Biochemist: Which surface of this Mor transcription activator family protein from Candidatus Accumulibacter does our antibody Fv cover?

The target is: MLPRFEDLDPETSNLVESFLPASALEMVRLIGLQAALLLIEHFGGTEVHFIREKETCFPRDFLALAKVIGTEKAAILAREYPEADRMYVPRCLKAMNALRNREIMALADKMIREKSRWKVYIDLARQYGTSTRTIQGILNGKGKRA

The starting Fv is: VH: QVQLQQSRAELARPGASVKMSCKASGYTFTADRIQWVKQRPGQALEWIGYIIPSVDFIKNNQKFKDKATLTADKSSSTAYMQLSSLTSDDSAVYYCARESLFRSYWGQGTTLTVSS VL: DIVLTQSPAILSVTPGDSVSLSCRASQSVDEELHWYQQRSHESPRLLITYISSLKSGIPSRFSGNGSGTDFTLNINSVETEDFGMYFCQQDMYGLGTFGGGTKLEIK

The two are predicted to dock like this:
Amino acid sequence: MLPRFEDLDPETSNLVESFLPASALEMVRLIGLQAALLLIEHFGGTEVHFIREKETCFPRDFLALAKVIGTEKAAILAREYPEADRMYVPRCLKAMNALRNREIMALADKMIREKSRWKVYIDLARQYGTSTRTIQGILNGKGKRA
Amino acid sequence: QVQLQQSRAELARPGASVKMSCKASGYTFTADRIQWVKQRPGQALEWIGYIIPSVDFIKNNQKFKDKATLTADKSSSTAYMQLSSLTSDDSAVYYCARESLFRSYWGQGTTLTVSS
Amino acid sequence: DIVLTQSPAILSVTPGDSVSLSCRASQSVDEELHWYQQRSHESPRLLITYISSLKSGIPSRFSGNGSGTDFTLNINSVETEDFGMYFCQQDMYGLGTFGGGTKLEIK
Repeated sequence: MLPRFEDLDPETSNLVESFLPASALEMVRLIGLQAALLLIEHFGGTEVHFIREKETCFPRDFLALAKVIGTEKAAILAREYPEADRMYVPRCLKAMNALRNREIMALADKMIREKSRWKVYIDLARQYGTSTRTIQGILNGKGKRA
Repeated sequence: QVQLQQSRAELARPGASVKMSCKASGYTFTADRIQWVKQRPGQALEWIGYIIPSVDFIKNNQKFKDKATLTADKSSSTAYMQLSSLTSDDSAVYYCARESLFRSYWGQGTTLTVSS
Repeated sequence: DIVLTQSPAILSVTPGDSVSLSCRASQSVDEELHWYQQRSHESPRLLITYISSLKSGIPSRFSGNGSGTDFTLNINSVETEDFGMYFCQQDMYGLGTFGGGTKLEIK
């Protein structure tokens, strides 16, 4: 499982879960919050198919899941999902935006100790693939913009 | 600054194959997905599919399942699309696009001309 | 298959006019409706995601609304750089589809 979302504090965890739809909360129940958030981050808005097309082929979608959440948790999803061999992963934009913005704010607090504010904006914009204006808006309390 | 640079225009014969590239720069090639879109002259945009390079996860429009093959090379931050069994209907501009939670970035397009 | 029908096909206006472009889906796409602009000889540019969320760097004269199957892109006080093609896209279940487009042209 990829090393991300490992140490969410209880306040952040409760906030994020409050924004999750029921289908995402079921994933949290099956594989835990960290793995569910990884799944949403990488596969949000996609449909995962667990059926093999041929007996000699390993399911490609299962292998993609296992790279992110590990084989054990991917197997839990493949076994426990009741729908016709497929699973829709919701985008969860509100939850993911809240999580992203808290992460950016925490990183900026550490970085401002060693860098100018403008260099912090540049570095975070590159890390998150966005503009310095967007980063500035998040850090100044304007992070509700899409 | 984020950029997607696509490969040069292609001229091909019917029945051939071509492979186009889309190179990302200015950010880390991460959980983002690279989409491919077809546009024939004067016509609407037509979605081909996407790849999530970090995990090699691919979804195609069923129409393009046997036409387009999507791959990626993480080490070079480059996504690829191969078009096979070319016909005149494949003559179009092909765009790659990165979609993220923040912004949408599009390549400049690769023009493919298929002529006998 | 979800079909997006855009209307009108061509909309001729004078700079300063306010316009509305329609996108109708053959079935509900929930909130998975996006709007793109394509100026002549340029790549498409994403304007609005999820019906009404304006992308960073897009002027506030653009707005979107609608629900379920009926969606609208609004341009308040059209500027000369706004002329071109406009497409709606749905990507419910990760299967993208574009509408046929509306051409916004100078009168």

Structural biologist: It covers a short strand, the helices around it and an arginine-bearing loop. The structures and outcomes all come from computational predictions assessed at the interface, not from measurements. HC and LC mark the antibody's heavy and light chains, each numbered sequentially; unprefixed residues are the target's.

Biochemist: What does LC S53N+M92L do in round one?

Structural biologist: It is predicted to boost binding and becomes the baseline. Neither position, in CDR-L2 and CDR-L3 respectively, holds a steady target contact before or after, so any effect is probably indirect. Elsewhere, HC Ala31 gains contact with Glu41 and HC Ile52 with Phe43, while HC Lys59 loses its salt bridge to Asp61.

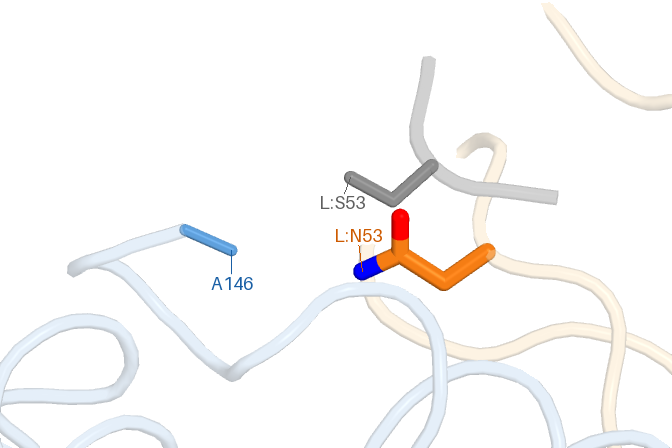
LC S53N near Ala146, with the old side chain gray, the new one orange and the target blue. Only one of the repeated predictions is pictured each time, with dashes for its possible hydrogen bonds; the text follows the consensus of the predictions, so the two can differ.

Biochemist: And LC E32D+G96S?

Structural biologist: This pair is also predicted to boost binding, so it carries forward. In CDR-L1, the shorter LC Asp32 keeps the salt bridge to Arg91 but gives up glutamate's packing against it. LC Asp91 adds a backbone hydrogen bond to that same arginine. LC position 96 makes no steady contact either way, and neither substitution can take sole credit.

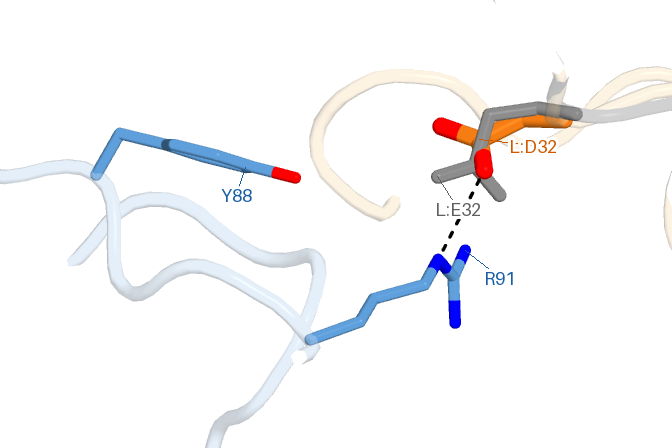
LC E32D beside Tyr88 and Arg91.

Biochemist: How does HC I58P with LC Y93K fare?

Structural biologist: It is predicted to diminish binding. In CDR-L3, lysine keeps tyrosine's contact with Tyr88 and adds a salt bridge to Glu47. In CDR-H2, proline touches Arg60 as isoleucine does, but HC Tyr50 and HC Phe57 both lose hold of Thr46. Proline's restricted backbone may disturb that loop, outweighing the new charge pair.

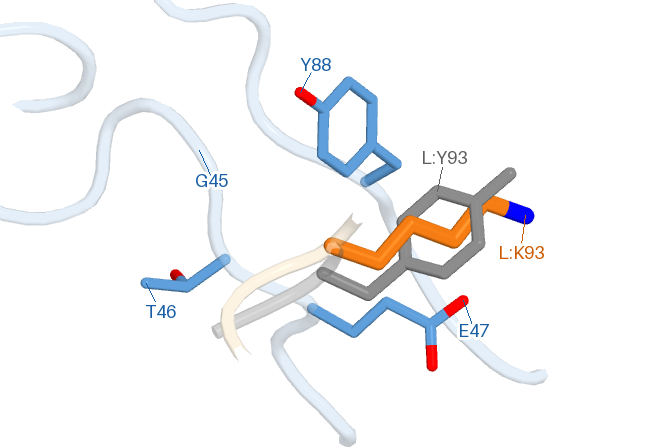
LC Y93K with Gly45, Thr46, Glu47 and Tyr88.

Biochemist: What about the reversions LC D32E+N53S?

Structural biologist: Predicted binding is about unchanged, and the baseline stays. LC Glu32 again lies against Arg91 and keeps the salt bridge, while LC Asp91 loses its backbone hydrogen bond. LC position 53 still has no steady contact. Either acid seems to suit Arg91.

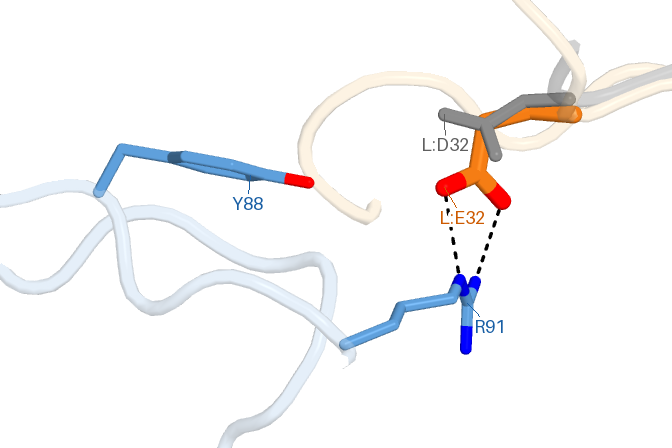
LC D32E next to Tyr88 and Arg91.

Biochemist: Round five brings HC R33S+Y50L. What happens?

Structural biologist: The pair is predicted to diminish binding sharply. In the baseline, HC Arg33 of CDR-H1 hydrogen-bonds to the Gly44 backbone, despite the like charge of Arg91 nearby, and HC Tyr50 hydrogen-bonds to Thr46. Serine probably lacks the reach, and leucine has no hydroxyl. The variant cannot be placed reliably, so its contacts are unknown.

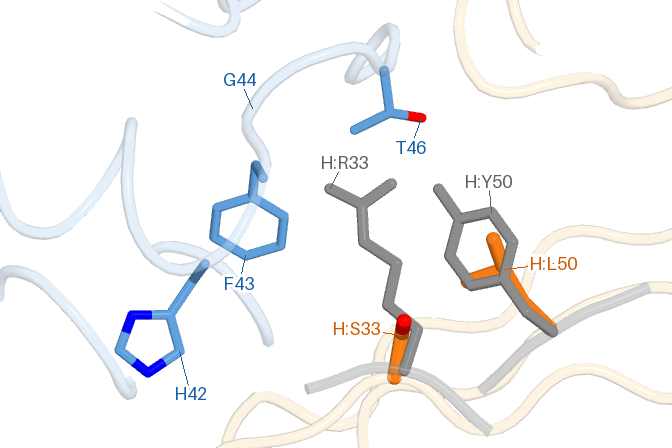
HC R33S+Y50L laid onto the earlier pose, with His42, Phe43, Gly44 and Thr46.

Biochemist: And HC I52V+F102W?

Structural biologist: They leave predicted binding much the same and are not kept. In CDR-H2, HC Ile52 rests against Phe43, whereas valine only grazes His42. In CDR-H3, tryptophan preserves phenylalanine's contact with Arg100 and reaches Tyr128 too. Aromatic faces pair well with arginine, and a gain there might offset the smaller valine.

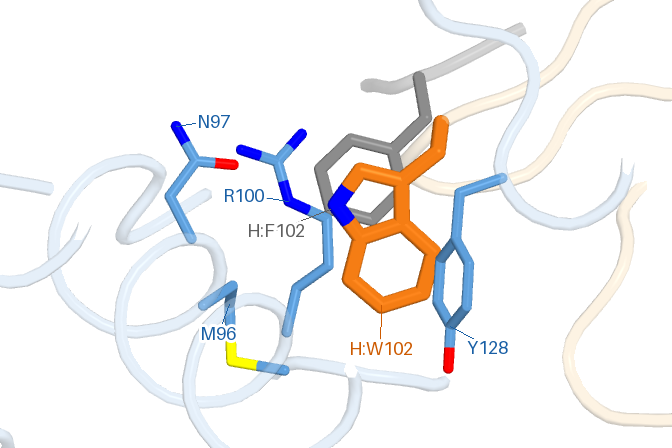
HC F102W among Met96, Asn97, Arg100 and Tyr128.

Biochemist: What follows from HC F29L+F102V?

Structural biologist: That combination is predicted to diminish binding greatly. HC position 29, in CDR-H1, has no steady contact with either side chain. HC Val102 still meets Arg100, but offers less surface and no ring, and HC Asp56 loses its backbone hydrogen bond to Arg60. I suspect the missing ring, though the substitutions aren't separated.

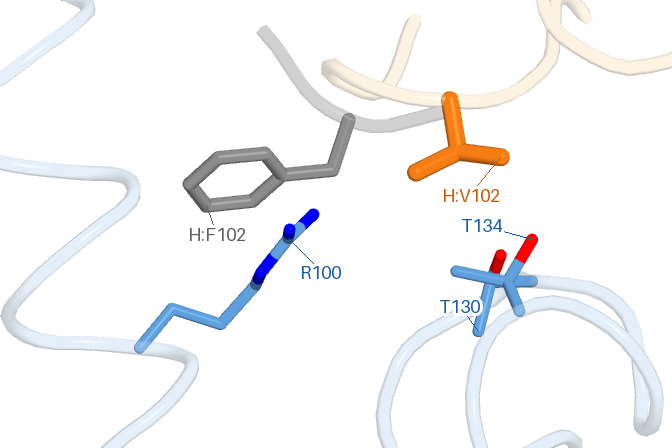
HC F102V with Arg100, Thr130 and Thr134, the old binder laid onto the new pose.

Biochemist: How about HC T30F+I52V?

Structural biologist: These are predicted to diminish binding by a wide margin. HC Thr30 has no steady contact, while phenylalanine reaches Leu2 and His42. Valine again trades Phe43 for a light brush with His42. Since valine is tolerated in round six, the bulky ring may fit poorly here, unless tryptophan masks valine's cost in that round.

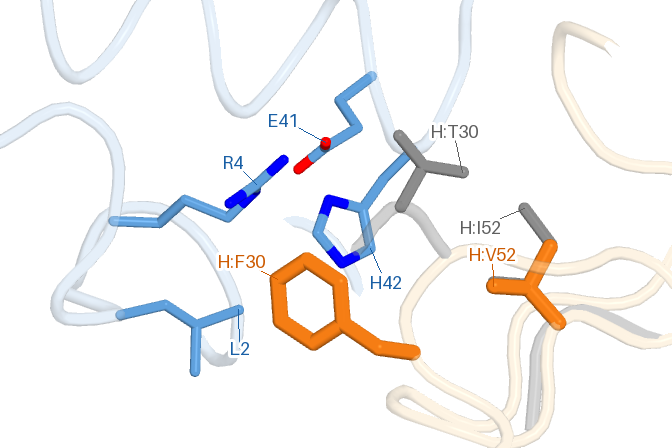
HC T30F+I52V near Leu2, Arg4, Glu41 and His42, the old binder laid onto the new pose.

Biochemist: What does round nine, HC I52H+F102S, give?

Structural biologist: It is predicted to diminish binding severely, and no dependable docking emerges. Polar side chains replace the isoleucine against Phe43 and the ring against Arg100. Losing that nonpolar surface at either site could be responsible.

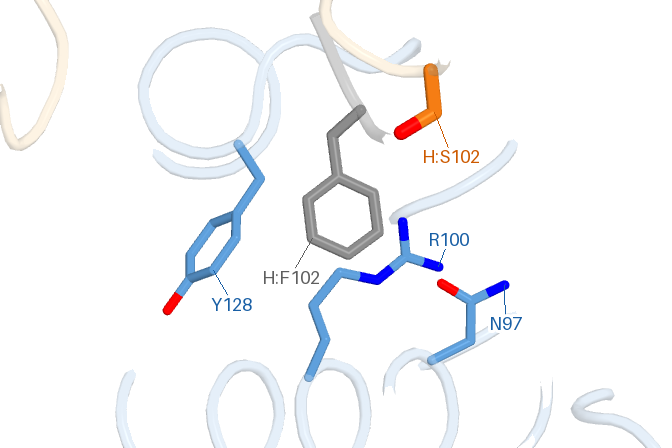
HC F102S with Asn97, Arg100 and Tyr128.

Biochemist: And HC I52V with LC D91S?

Structural biologist: This is predicted to diminish binding. LC Asp91, in CDR-L3, holds Arg91 through a salt bridge and a backbone hydrogen bond; serine loses both and just skims Gly45. Valine again leaves Phe43, and HC Tyr50 loses its bond to Thr46. The missing negative charge is a plausible cause, though valine may contribute.

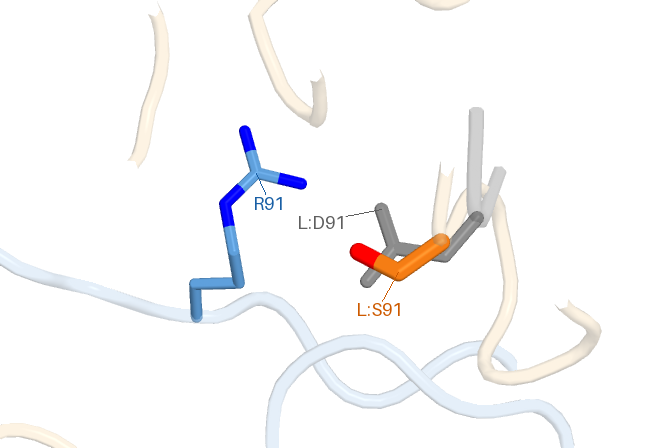
LC D91S beside Arg91.

Biochemist: What comes of HC R33V+Y50L?

Structural biologist: Again the pair is predicted to diminish binding steeply, with the binder's placement uncertain. Neither new side chain can supply the hydrogen bonds to Gly44 and Thr46. Leucine is shared with round five, so we cannot tell which position matters more.

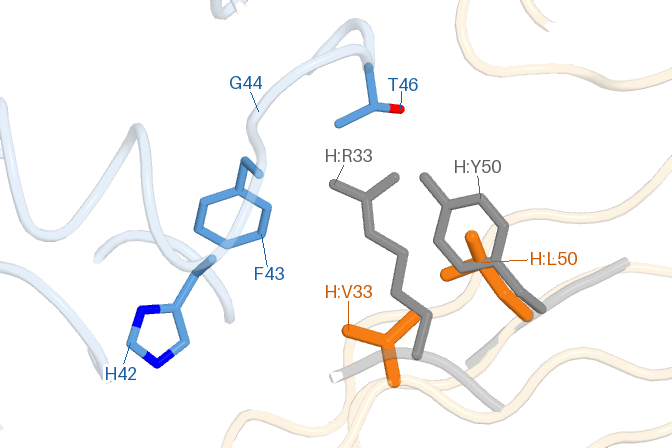
HC R33V+Y50L laid onto the earlier pose, with His42, Phe43, Gly44 and Thr46.

Biochemist: How do the leucines of HC F57L+F102L do?

Structural biologist: They are predicted to diminish binding drastically, leaving no trustworthy pose. HC Phe57 of CDR-H2 normally nestles among Phe43, Thr46, Val48, Asp61 and Ala64, while HC Phe102 meets Arg100. Leucine remains hydrophobic, which suggests that ring size or flatness matters at one site or both.

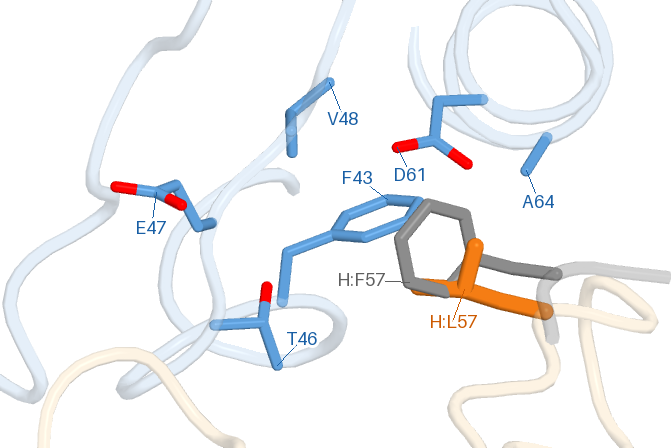
HC F57L among Phe43, Thr46, Glu47, Val48, Asp61 and Ala64.

Biochemist: And HC F29S+R103Y?

Structural biologist: Together they are predicted to boost binding, giving a new baseline. In CDR-H3, HC Arg103 only brushes Gln127 and Tyr128, whereas tyrosine settles against Gly129, where the absent side chain lets a ring approach the backbone. HC Ser29, like phenylalanine, makes no steady contact, but HC Tyr27 now meets Gln127 and HC Thr30 hydrogen-bonds to His42. CDR-H1 may have shifted, so both substitutions could contribute.

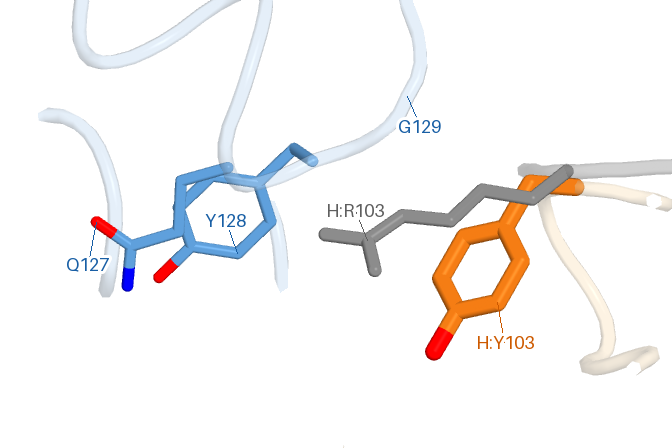
HC R103Y with Gln127, Tyr128 and Gly129.

Biochemist: What about LC K55Q+Y93F?

Structural biologist: Predicted binding hardly moves, so the baseline stands. LC position 55, in CDR-L2, makes no steady contact either way. Phenylalanine lies against Glu47 and Tyr88 just as tyrosine does, suggesting the hydroxyl is dispensable.

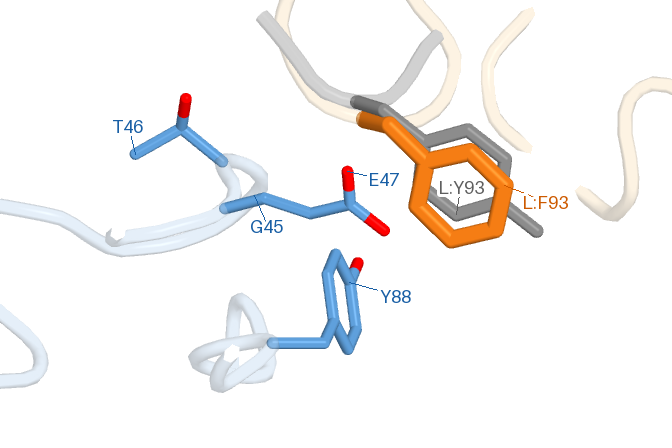
LC Y93F with Gly45, Thr46, Glu47 and Tyr88.

Biochemist: Which design comes out best overall?

Structural biologist: The one from round thirteen, carrying HC F29S+R103Y and LC E32D+S53N+M92L+G96S. It is predicted to bind far better than the start, with a confidently modelled interface.

Its sequence is: VH: QVQLQQSRAELARPGASVKMSCKASGYTSTADRIQWVKQRPGQALEWIGYIIPSVDFIKNNQKFKDKATLTADKSSSTAYMQLSSLTSDDSAVYYCARESLFYSYWGQGTTLTVSS VL: DIVLTQSPAILSVTPGDSVSLSCRASQSVDEDLHWYQQRSHESPRLLITYISNLKSGIPSRFSGNGSGTDFTLNINSVETEDFGMYFCQQDLYGLSTFGGGTKLEIK

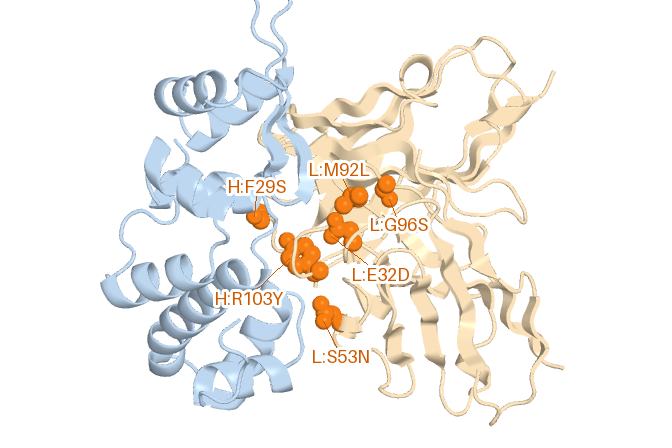
The final complex, with the target pale blue, the binder pale orange and side chains that differ from the start as orange spheres.

Biochemist: So what does this target want from a binder?

Structural biologist: The predictions favor aromatic rings at HC 57 beside Phe43 and Val48, at HC 102 against Arg100, and at HC 103 over Gly129. Isoleucine at HC 52 covers Phe43, and either tyrosine or phenylalanine at LC 93 suits Tyr88. They also favor acids at LC 32 and LC 91 around Arg91, with HC Arg33 and HC Tyr50 hydrogen-bonding to Gly44 and Thr46.

They argue against replacing HC Arg33 and HC Tyr50 together, removing the rings at HC 57 and HC 102, or neutralizing LC Asp91. Bulk at HC 30, histidine at HC 52 and proline at HC 58 also look risky. Because the substitutions come in pairs, each single-position preference remains an inference.